Interviewer: A tyrosine sits on a helix of our target, the DUF4367 domain-containing protein from Flavobacterium sp. 316, at a site that also spans strands and acidic loops. We face it with a 76-residue minibinder.

The target sequence is: MSTKNMSTQKFKGYNNLNRNNYNYTFVIPNGYEINVIEGGSEWKEKQFKYTDSSILYINNEKGVPTINYENIMSDTLSIKESFLSNASQDILTISGIDSQGKYWKNIKYKEINIGYLNVTEDKLKEFDEILSSLK

The starting binder is: LFFLFLVRQLMRQGNPSPEAIKFLRKELKEYLEKAEKNGIDTGAYRIYLSDDVNVSTKEMLQDLNDFAESVERQIQ

Structure prediction before any mutation:
């Protein structure tokens, strides 16, 4: 876990014009492919995809991001109600296990989320350390 | 607010399933009605209610994101 095979990443809190936004930093293992998704000028997500299909992400989403990409259709009312509840909270940690037995976790902190998807139990501690490295 | 969130979640997927797109269209219909009740012109976006669009899913989602951001700014 604590190897030289790590890198420090940065993510800028969005909308600098309104408040003193913070540049967040976090430490992740090397060996990822990066995918950046932008919605206009107001929303961005960085995804760090590893060869075992685990994904670390960070974004400025107001709600909690979709945890299981396969489940967006499972219950329209549940998704909408969860969004409304989650969007009203500045600090929220949620976690669980998906239908494939893979672990996920999202930490919502002020204007950002940092989280993981598709994590096997043997890597859970490593990914939790990544999330706790956010500063 | 929810519609914008939904569009962004589908953009995160990269290749949403047909079922996810059908759900998006249901939510879009409701969102267009809300926008119209607030005096916003929705005509340019009604084509996305059907499967007959001649644009990629990626282009549609980007267009809908930009529209919804504008709507949210107007109805605050």
């Amino acid at each position: 876990m604590s190897t030289k095979n790590m890198s420090t990443q940065k993510f800028k809190g969005y909308n600098n014009l309104n408040r003193n936004n913070y540049n967040y930093t976090f430490v992740i293992p090397n060996g990822y492919e990066i995918n950046v998704i932008e919605g206009g000028s107001e929303w961005k997500e960085k995804q760090f995809k590893y060869t075992d299909s685990s994904i670390l992400y960070i974004n400025n989403e107001k709600g909690v991001p979709t945890i299981n990409y396969e489940n967006i259709m499972s219950d329209t009312l549940s998704i909408k109600e969860s969004f409304l509840s989650n969007a009203s909270q500045d600090i929220l940690t949620i976690s669980g296990i998906d239908s494939q037995g893979k672990y996920w976790k999202n930490i919502k902190y002020k204007e950002i989320n940092i989280g993981y998807l598709n994590v096997t139990e043997d890597k859970l501690k490593e990914f939790d350390e990544i999330l706790s490295s956010l500063k | 607010l929810f519609f914008l969130f939904l569009v962004r979640q589908l953009m995160r997927q990269g290749n949403p399933s047909p079922e996810a797109i059908k759900f998006l269209r249901k939510e879009l219909k409701e969102y267009l009605e809300k926008a119209e009740k607030n005096g916003i012109d929705t005509g340019a976006y009604r084509i996305y209610l059907s499967d007959d669009v001649n644009v990629s899913t990626k282009e549609m989602l980007q267009d809908l994101n930009d529209f919804a951001e504008s709507v949210e700014r107007q109805i605050q």

Designer: That tyrosine is the target's Y69, and the binder's first helix supplies most of the contacts around the site. Every structure and outcome here is a computed prediction, not a measurement. Each design is compared with the template, meaning the best binder so far.

Interviewer: The binder's E69, in helix 4, lies near a like charge, the target's E42. What is the expected effect of E69->K on binding?

Designer: It is expected to diminish binding sharply, and no reliable pose emerges. Reversing the charge looks attractive on paper, and the starting contacts don't explain the loss. E69 stays.

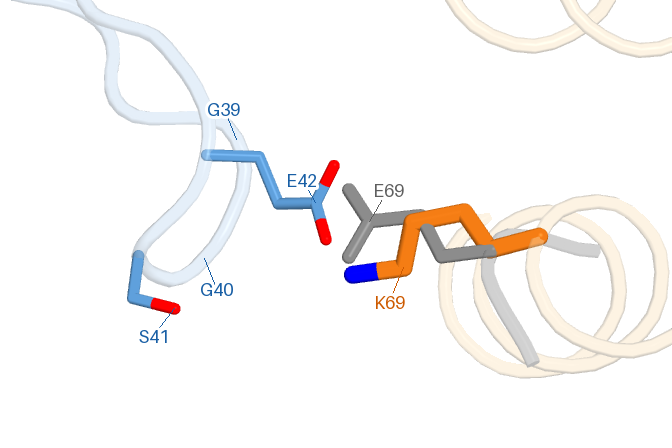
E69->K near the target's G39, G40, S41 and E42, with the old side chain gray, the new one orange and target residues blue. Each close-up shows one of several predicted models, with close polar atoms joined by dashes; the text follows the consensus of the predictions, so the two can differ.

Interviewer: The binder's Q13, in helix 1, rests on the target's Y69 and hydrogen-bonds to its backbone. Does Q13->L help or hurt?

Designer: It is predicted to help, and this becomes the template. Leucine gives up that bond but lies against the target's N68 and Y69. The binder's L10 and P16 now reach Y69 too, and the backbone of its G14 hydrogen-bonds to it. A nonpolar neighbor seems to let the binder close around the tyrosine.

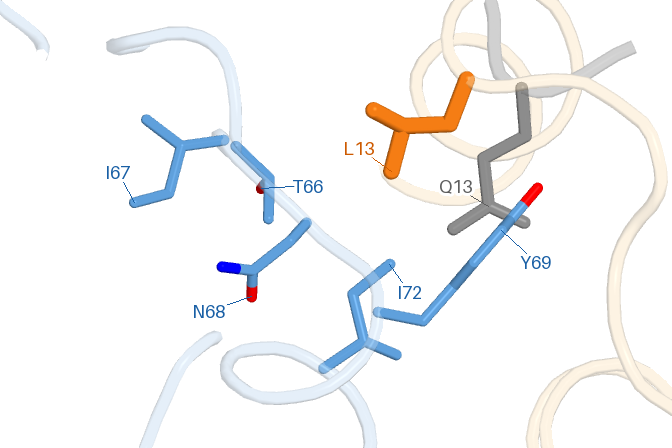
Q13->L beside the target's N68, Y69 and I72.

Interviewer: With that leucine against the target's N68 and Y69, which way does L13->A shift affinity?

Designer: Downward in the prediction, so leucine stays. Alanine touches Y69 but not N68. The binder's L10 and G14 lose Y69, and its R12 trades a hydrogen bond with the target's Q47 for one with Y69. A methyl group is probably too small to support the surrounding packing.

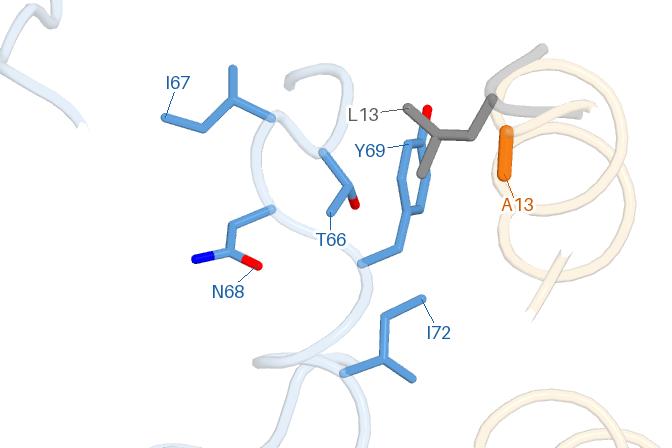
L13->A beside the target's N68 and Y69.

Interviewer: The binder's F2, at the start of helix 1, nestles against the target's helical I79, K80 and F83. Would F2->Y make a stronger or weaker binder?

Designer: Weaker, as modelled, and F2 is kept. Tyrosine touches the same residues, though the binder's L10 slips off the target's Y69. The added hydroxyl may be poorly accommodated on this largely nonpolar patch.

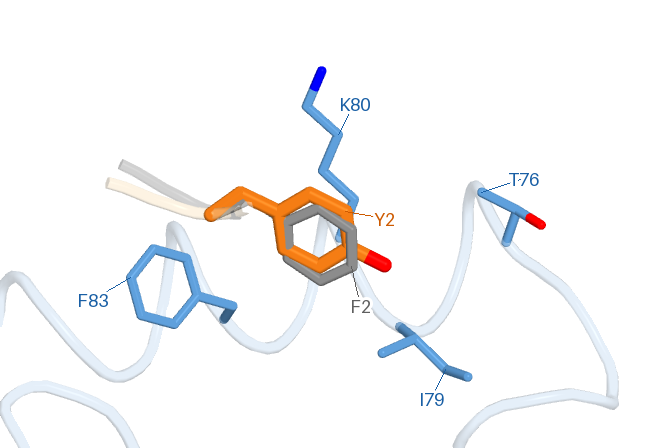
F2->Y with the target's I79, K80 and F83.

Interviewer: The binder's L1, at the chain's tip, only grazes the target's F83. What should we expect from L1->Q?

Designer: Enhanced binding is expected, and the mutation joins the template. Glutamine settles against F83. It may suit a partly exposed terminus better than leucine, but so small a change in contacts explains little.

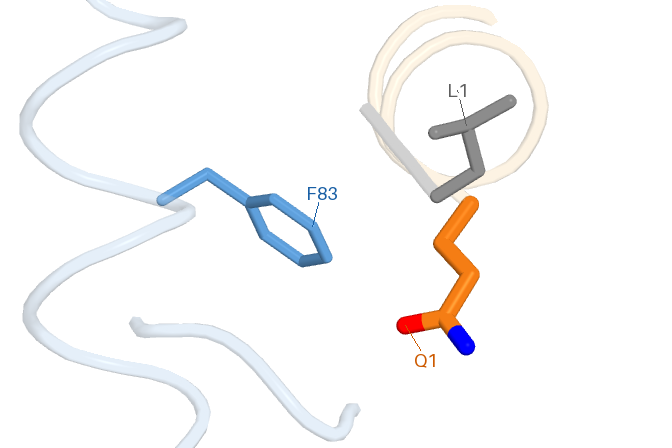
L1->Q next to the target's F83.

Interviewer: Back to the binder's F2, on the target's I79, K80 and F83. Does F2->Q help or hurt?

Designer: The prediction is that it hurts badly. The binder adopts a different pose, with Q2 touching the target's I72 and hydrogen-bonding to the backbone of N68. A polar amide apparently cannot hold the ring's place, so the template stands.

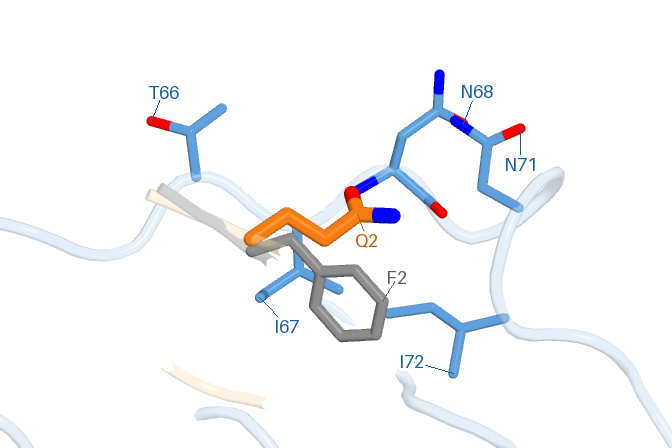
F2->Q with the target's N68 and I72, the earlier binder overlaid on the variant's pose.

Interviewer: The binder's R12, in helix 1, forms a salt bridge with the target's E45, touches P65 and hydrogen-bonds to the backbone of T66. Its own backbone bonds to the target's Q47. Where does R12->I send affinity?

Designer: Steeply downward, by prediction, with no dependable placement on the target. Isoleucine has neither the charge to pair with E45 nor a side chain that donates hydrogen bonds, which likely accounts for it. R12 remains.

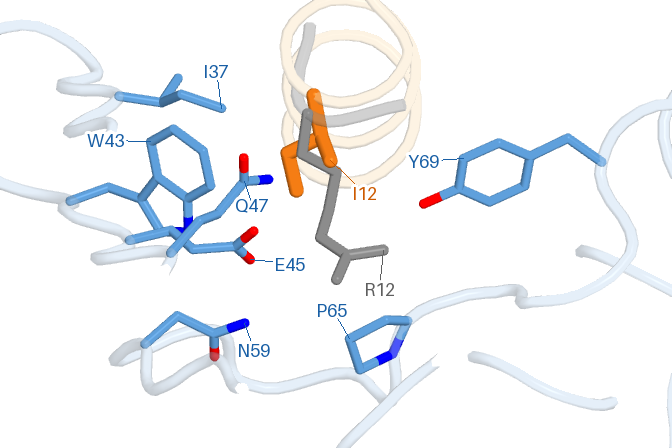
R12->I among the target's E45, Q47 and P65.

Interviewer: The binder's L13 still covers the target's N68 and Y69. Is the L13->K design stronger or weaker?

Designer: Much weaker in the model, so we keep leucine. Lysine touches Y69 and gains a salt bridge with the target's E70. But the binder's G14 and P16 let go of Y69, and its R12 loses the bond to the target's Q47. The new charge pair evidently doesn't repay the disturbed packing.

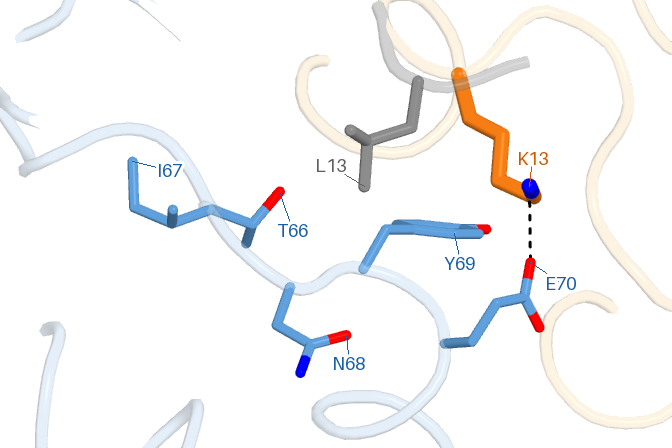
L13->K with the target's N68, Y69 and E70.

Interviewer: The binder's F5, in helix 1, spans the target's loop residues E61, G63 and V64 and its helical I79 and F83. What is the expected effect of F5->L?

Designer: Binding is expected to fall a long way, and the model finds no convincing pose. Leucine is hydrophobic too, but probably lacks the breadth to bridge loop and helix. F5 stays.

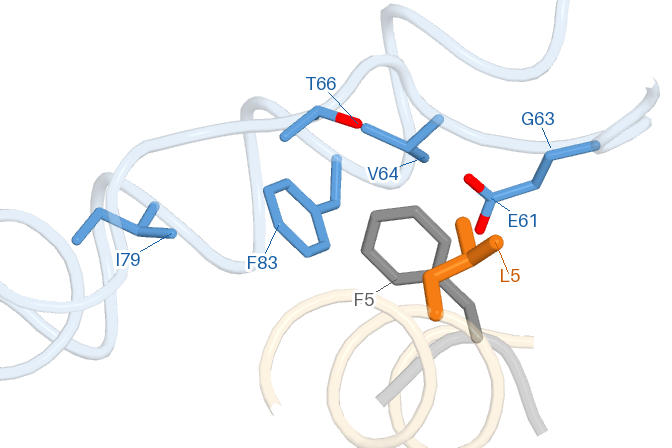
F5->L between the target's E61, G63, V64, I79 and F83.

Interviewer: One turn along, the binder's Q9 hydrogen-bonds to the target's E61 and to the backbone of T66, against which it also rests. Help or hurt for Q9->T?

Designer: It is computed to hurt severely, leaving the binder's position uncertain. Threonine is polar, but likely too short to reach both partners, and its branching is less suited to a helix. We retain Q9.

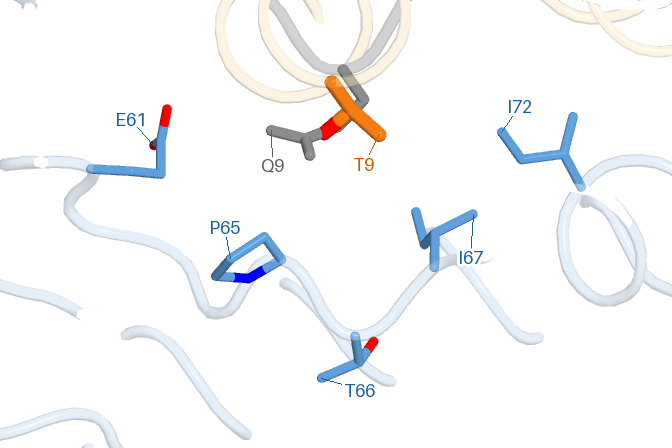
Q9->T near the target's E61 and T66.

Interviewer: The binder's S17, in the loop after helix 1, has no consistent contact with the target. In which direction does S17->V move affinity?

Designer: Predicted affinity drops greatly, and no trustworthy complex forms, so serine stays. Interface contacts can't explain this. Serine often caps the start of a helix, and valine might disturb the entry into helix 2, but that is a guess.

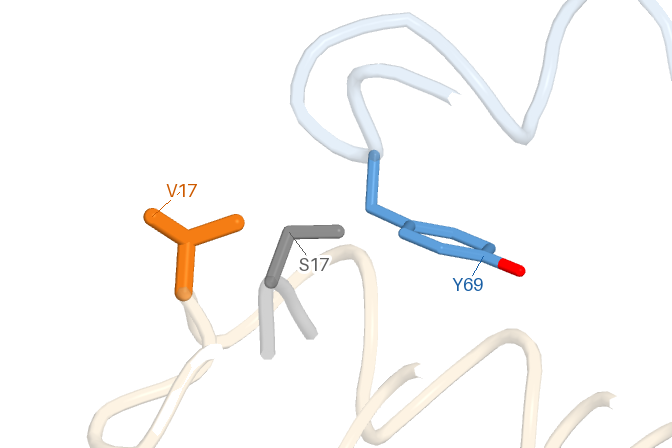
S17->V, shown with the target's Y69.

Interviewer: The binder's L10, in helix 1, leans on the target's Y69. Does L10->Y give a stronger or weaker binder?

Designer: A stronger one is predicted, and it becomes the template. Y10 packs against Y69 and hydrogen-bonds to it through its own backbone. The binder's F5 and Q9 add contacts with the target's T66, and its L6 reaches I72, while the binder's E69 leaves the target's E42. The larger ring plausibly seats helix 1 more snugly.

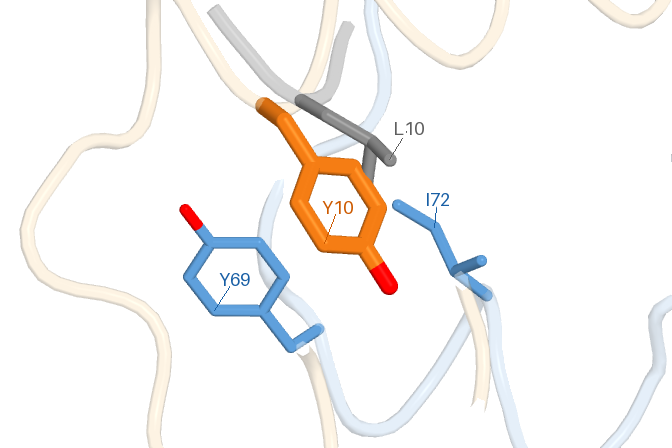
L10->Y beside the target's Y69 and I72.

Interviewer: In this template, the binder's F2 lies on the target's I79 and K80. What is F2->M expected to do to binding?

Designer: Diminish it greatly, the prediction says, with no clear pose. Methionine is nonpolar but flexible, and presumably cannot replace a flat, rigid ring. The template is unchanged.

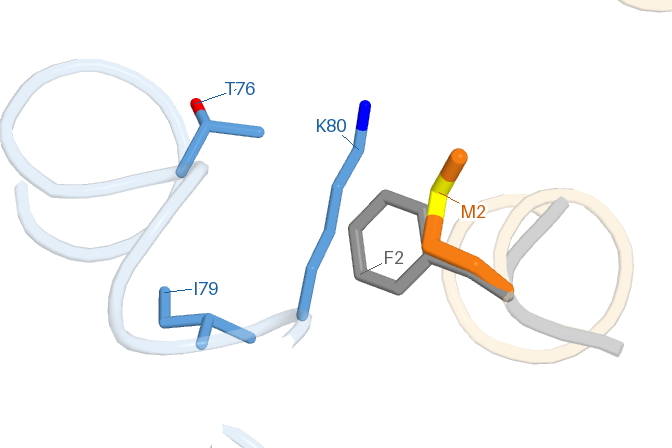
F2->M with the target's I79 and K80, the variant overlaid on the earlier pose.

Interviewer: The binder's F5 now touches the target's E61, G63, V64, T66 and F83. Does F5->M help or hurt?

Designer: It hurts considerably in the prediction, so F5 is kept. Methionine holds on to F83 alone. The binder's Q9 also loses hydrogen bonds to the target's E61 and T66, while picking up contact with P65. Together with the leucine result, this suggests the ring both fills the space and helps position Q9.

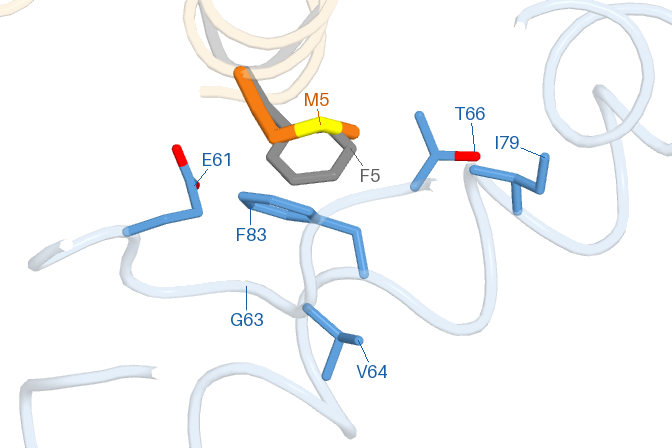
F5->M among the target's E61, G63, V64, T66 and F83.

Interviewer: Take the binder's F2 again, against the target's I79 and K80. Which way does affinity go with F2->L?

Designer: Far downward, as computed, and the binder has no reliable placement. F2 stays. Since tyrosine, glutamine, methionine and leucine all fall short, the patch seems to favor an aromatic ring without a polar tip.

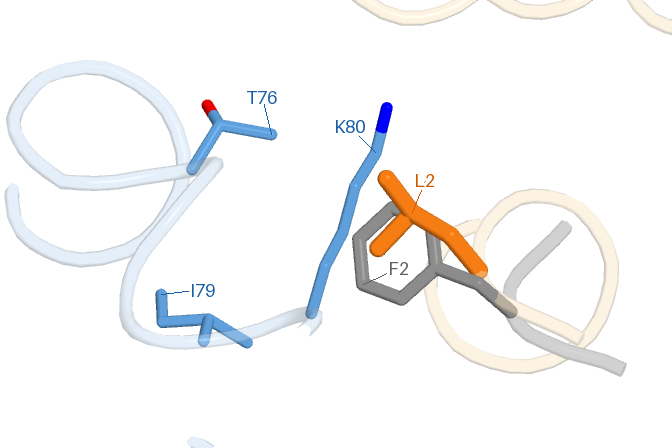
F2->L with the target's I79 and K80, the variant overlaid on the earlier pose.

Interviewer: In helix 4, the binder's N65 sits against the target's loop residue G39. Stronger or weaker with N65->V?

Designer: Stronger, by prediction, and it is carried forward. Valine still rests on G39. The binder's M11 moves from the target's I37 to G39, its R8 hydrogen-bonds to the G39 backbone, and its E69 meets G40, although its F5 loses the target's G63. Glycine leaves the backbone exposed, and a compact nonpolar side chain may fit closely against it.

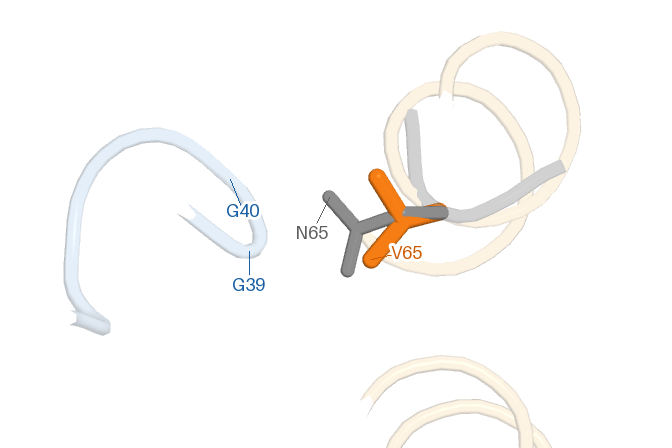
N65->V against the target's G39 and G40.

Interviewer: Which design comes out best overall?

Designer: That one, combining L1->Q, L10->Y, Q13->L and N65->V. It is predicted to bind far better than the start, with a confidently modelled interface.

Its sequence is: QFFLFLVRQYMRLGNPSPEAIKFLRKELKEYLEKAEKNGIDTGAYRIYLSDDVNVSTKEMLQDLVDFAESVERQIQ

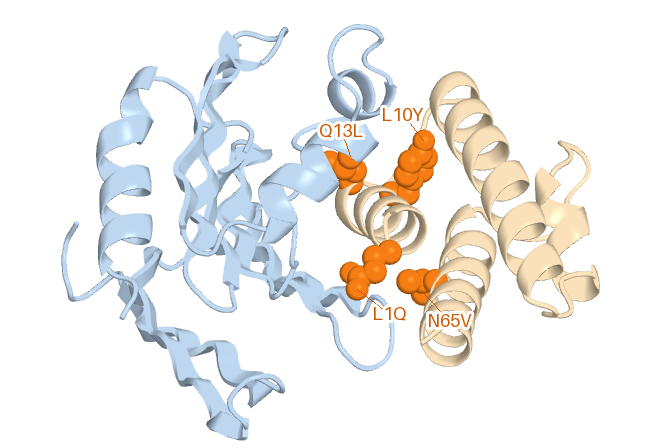
The final complex, with the target pale blue, the binder pale orange and the side chains that differ from the start as orange spheres.

Interviewer: So what does this target want from a binder?

Designer: The predictions favor an interface carried by helix 1. They want phenylalanine at binder positions 2 and 5, over the target's I79 and F83 and the nearby V64. They favor long polar side chains at 9 and 12, with glutamine reaching the target's E61 and T66 and arginine pairing with E45. Around the target's Y69, they prefer tyrosine at 10 and leucine at 13.

At the edges, they favor glutamine at binder position 1, serine at 17, valine at 65 and glutamate at 69, which in the final model hydrogen-bonds to the target's S41 and the backbone of E42. They argue against replacing either phenylalanine with an aliphatic side chain, shortening the residues at 9, 12 or 13, and placing lysine at 13 or 69 just because a target glutamate is near.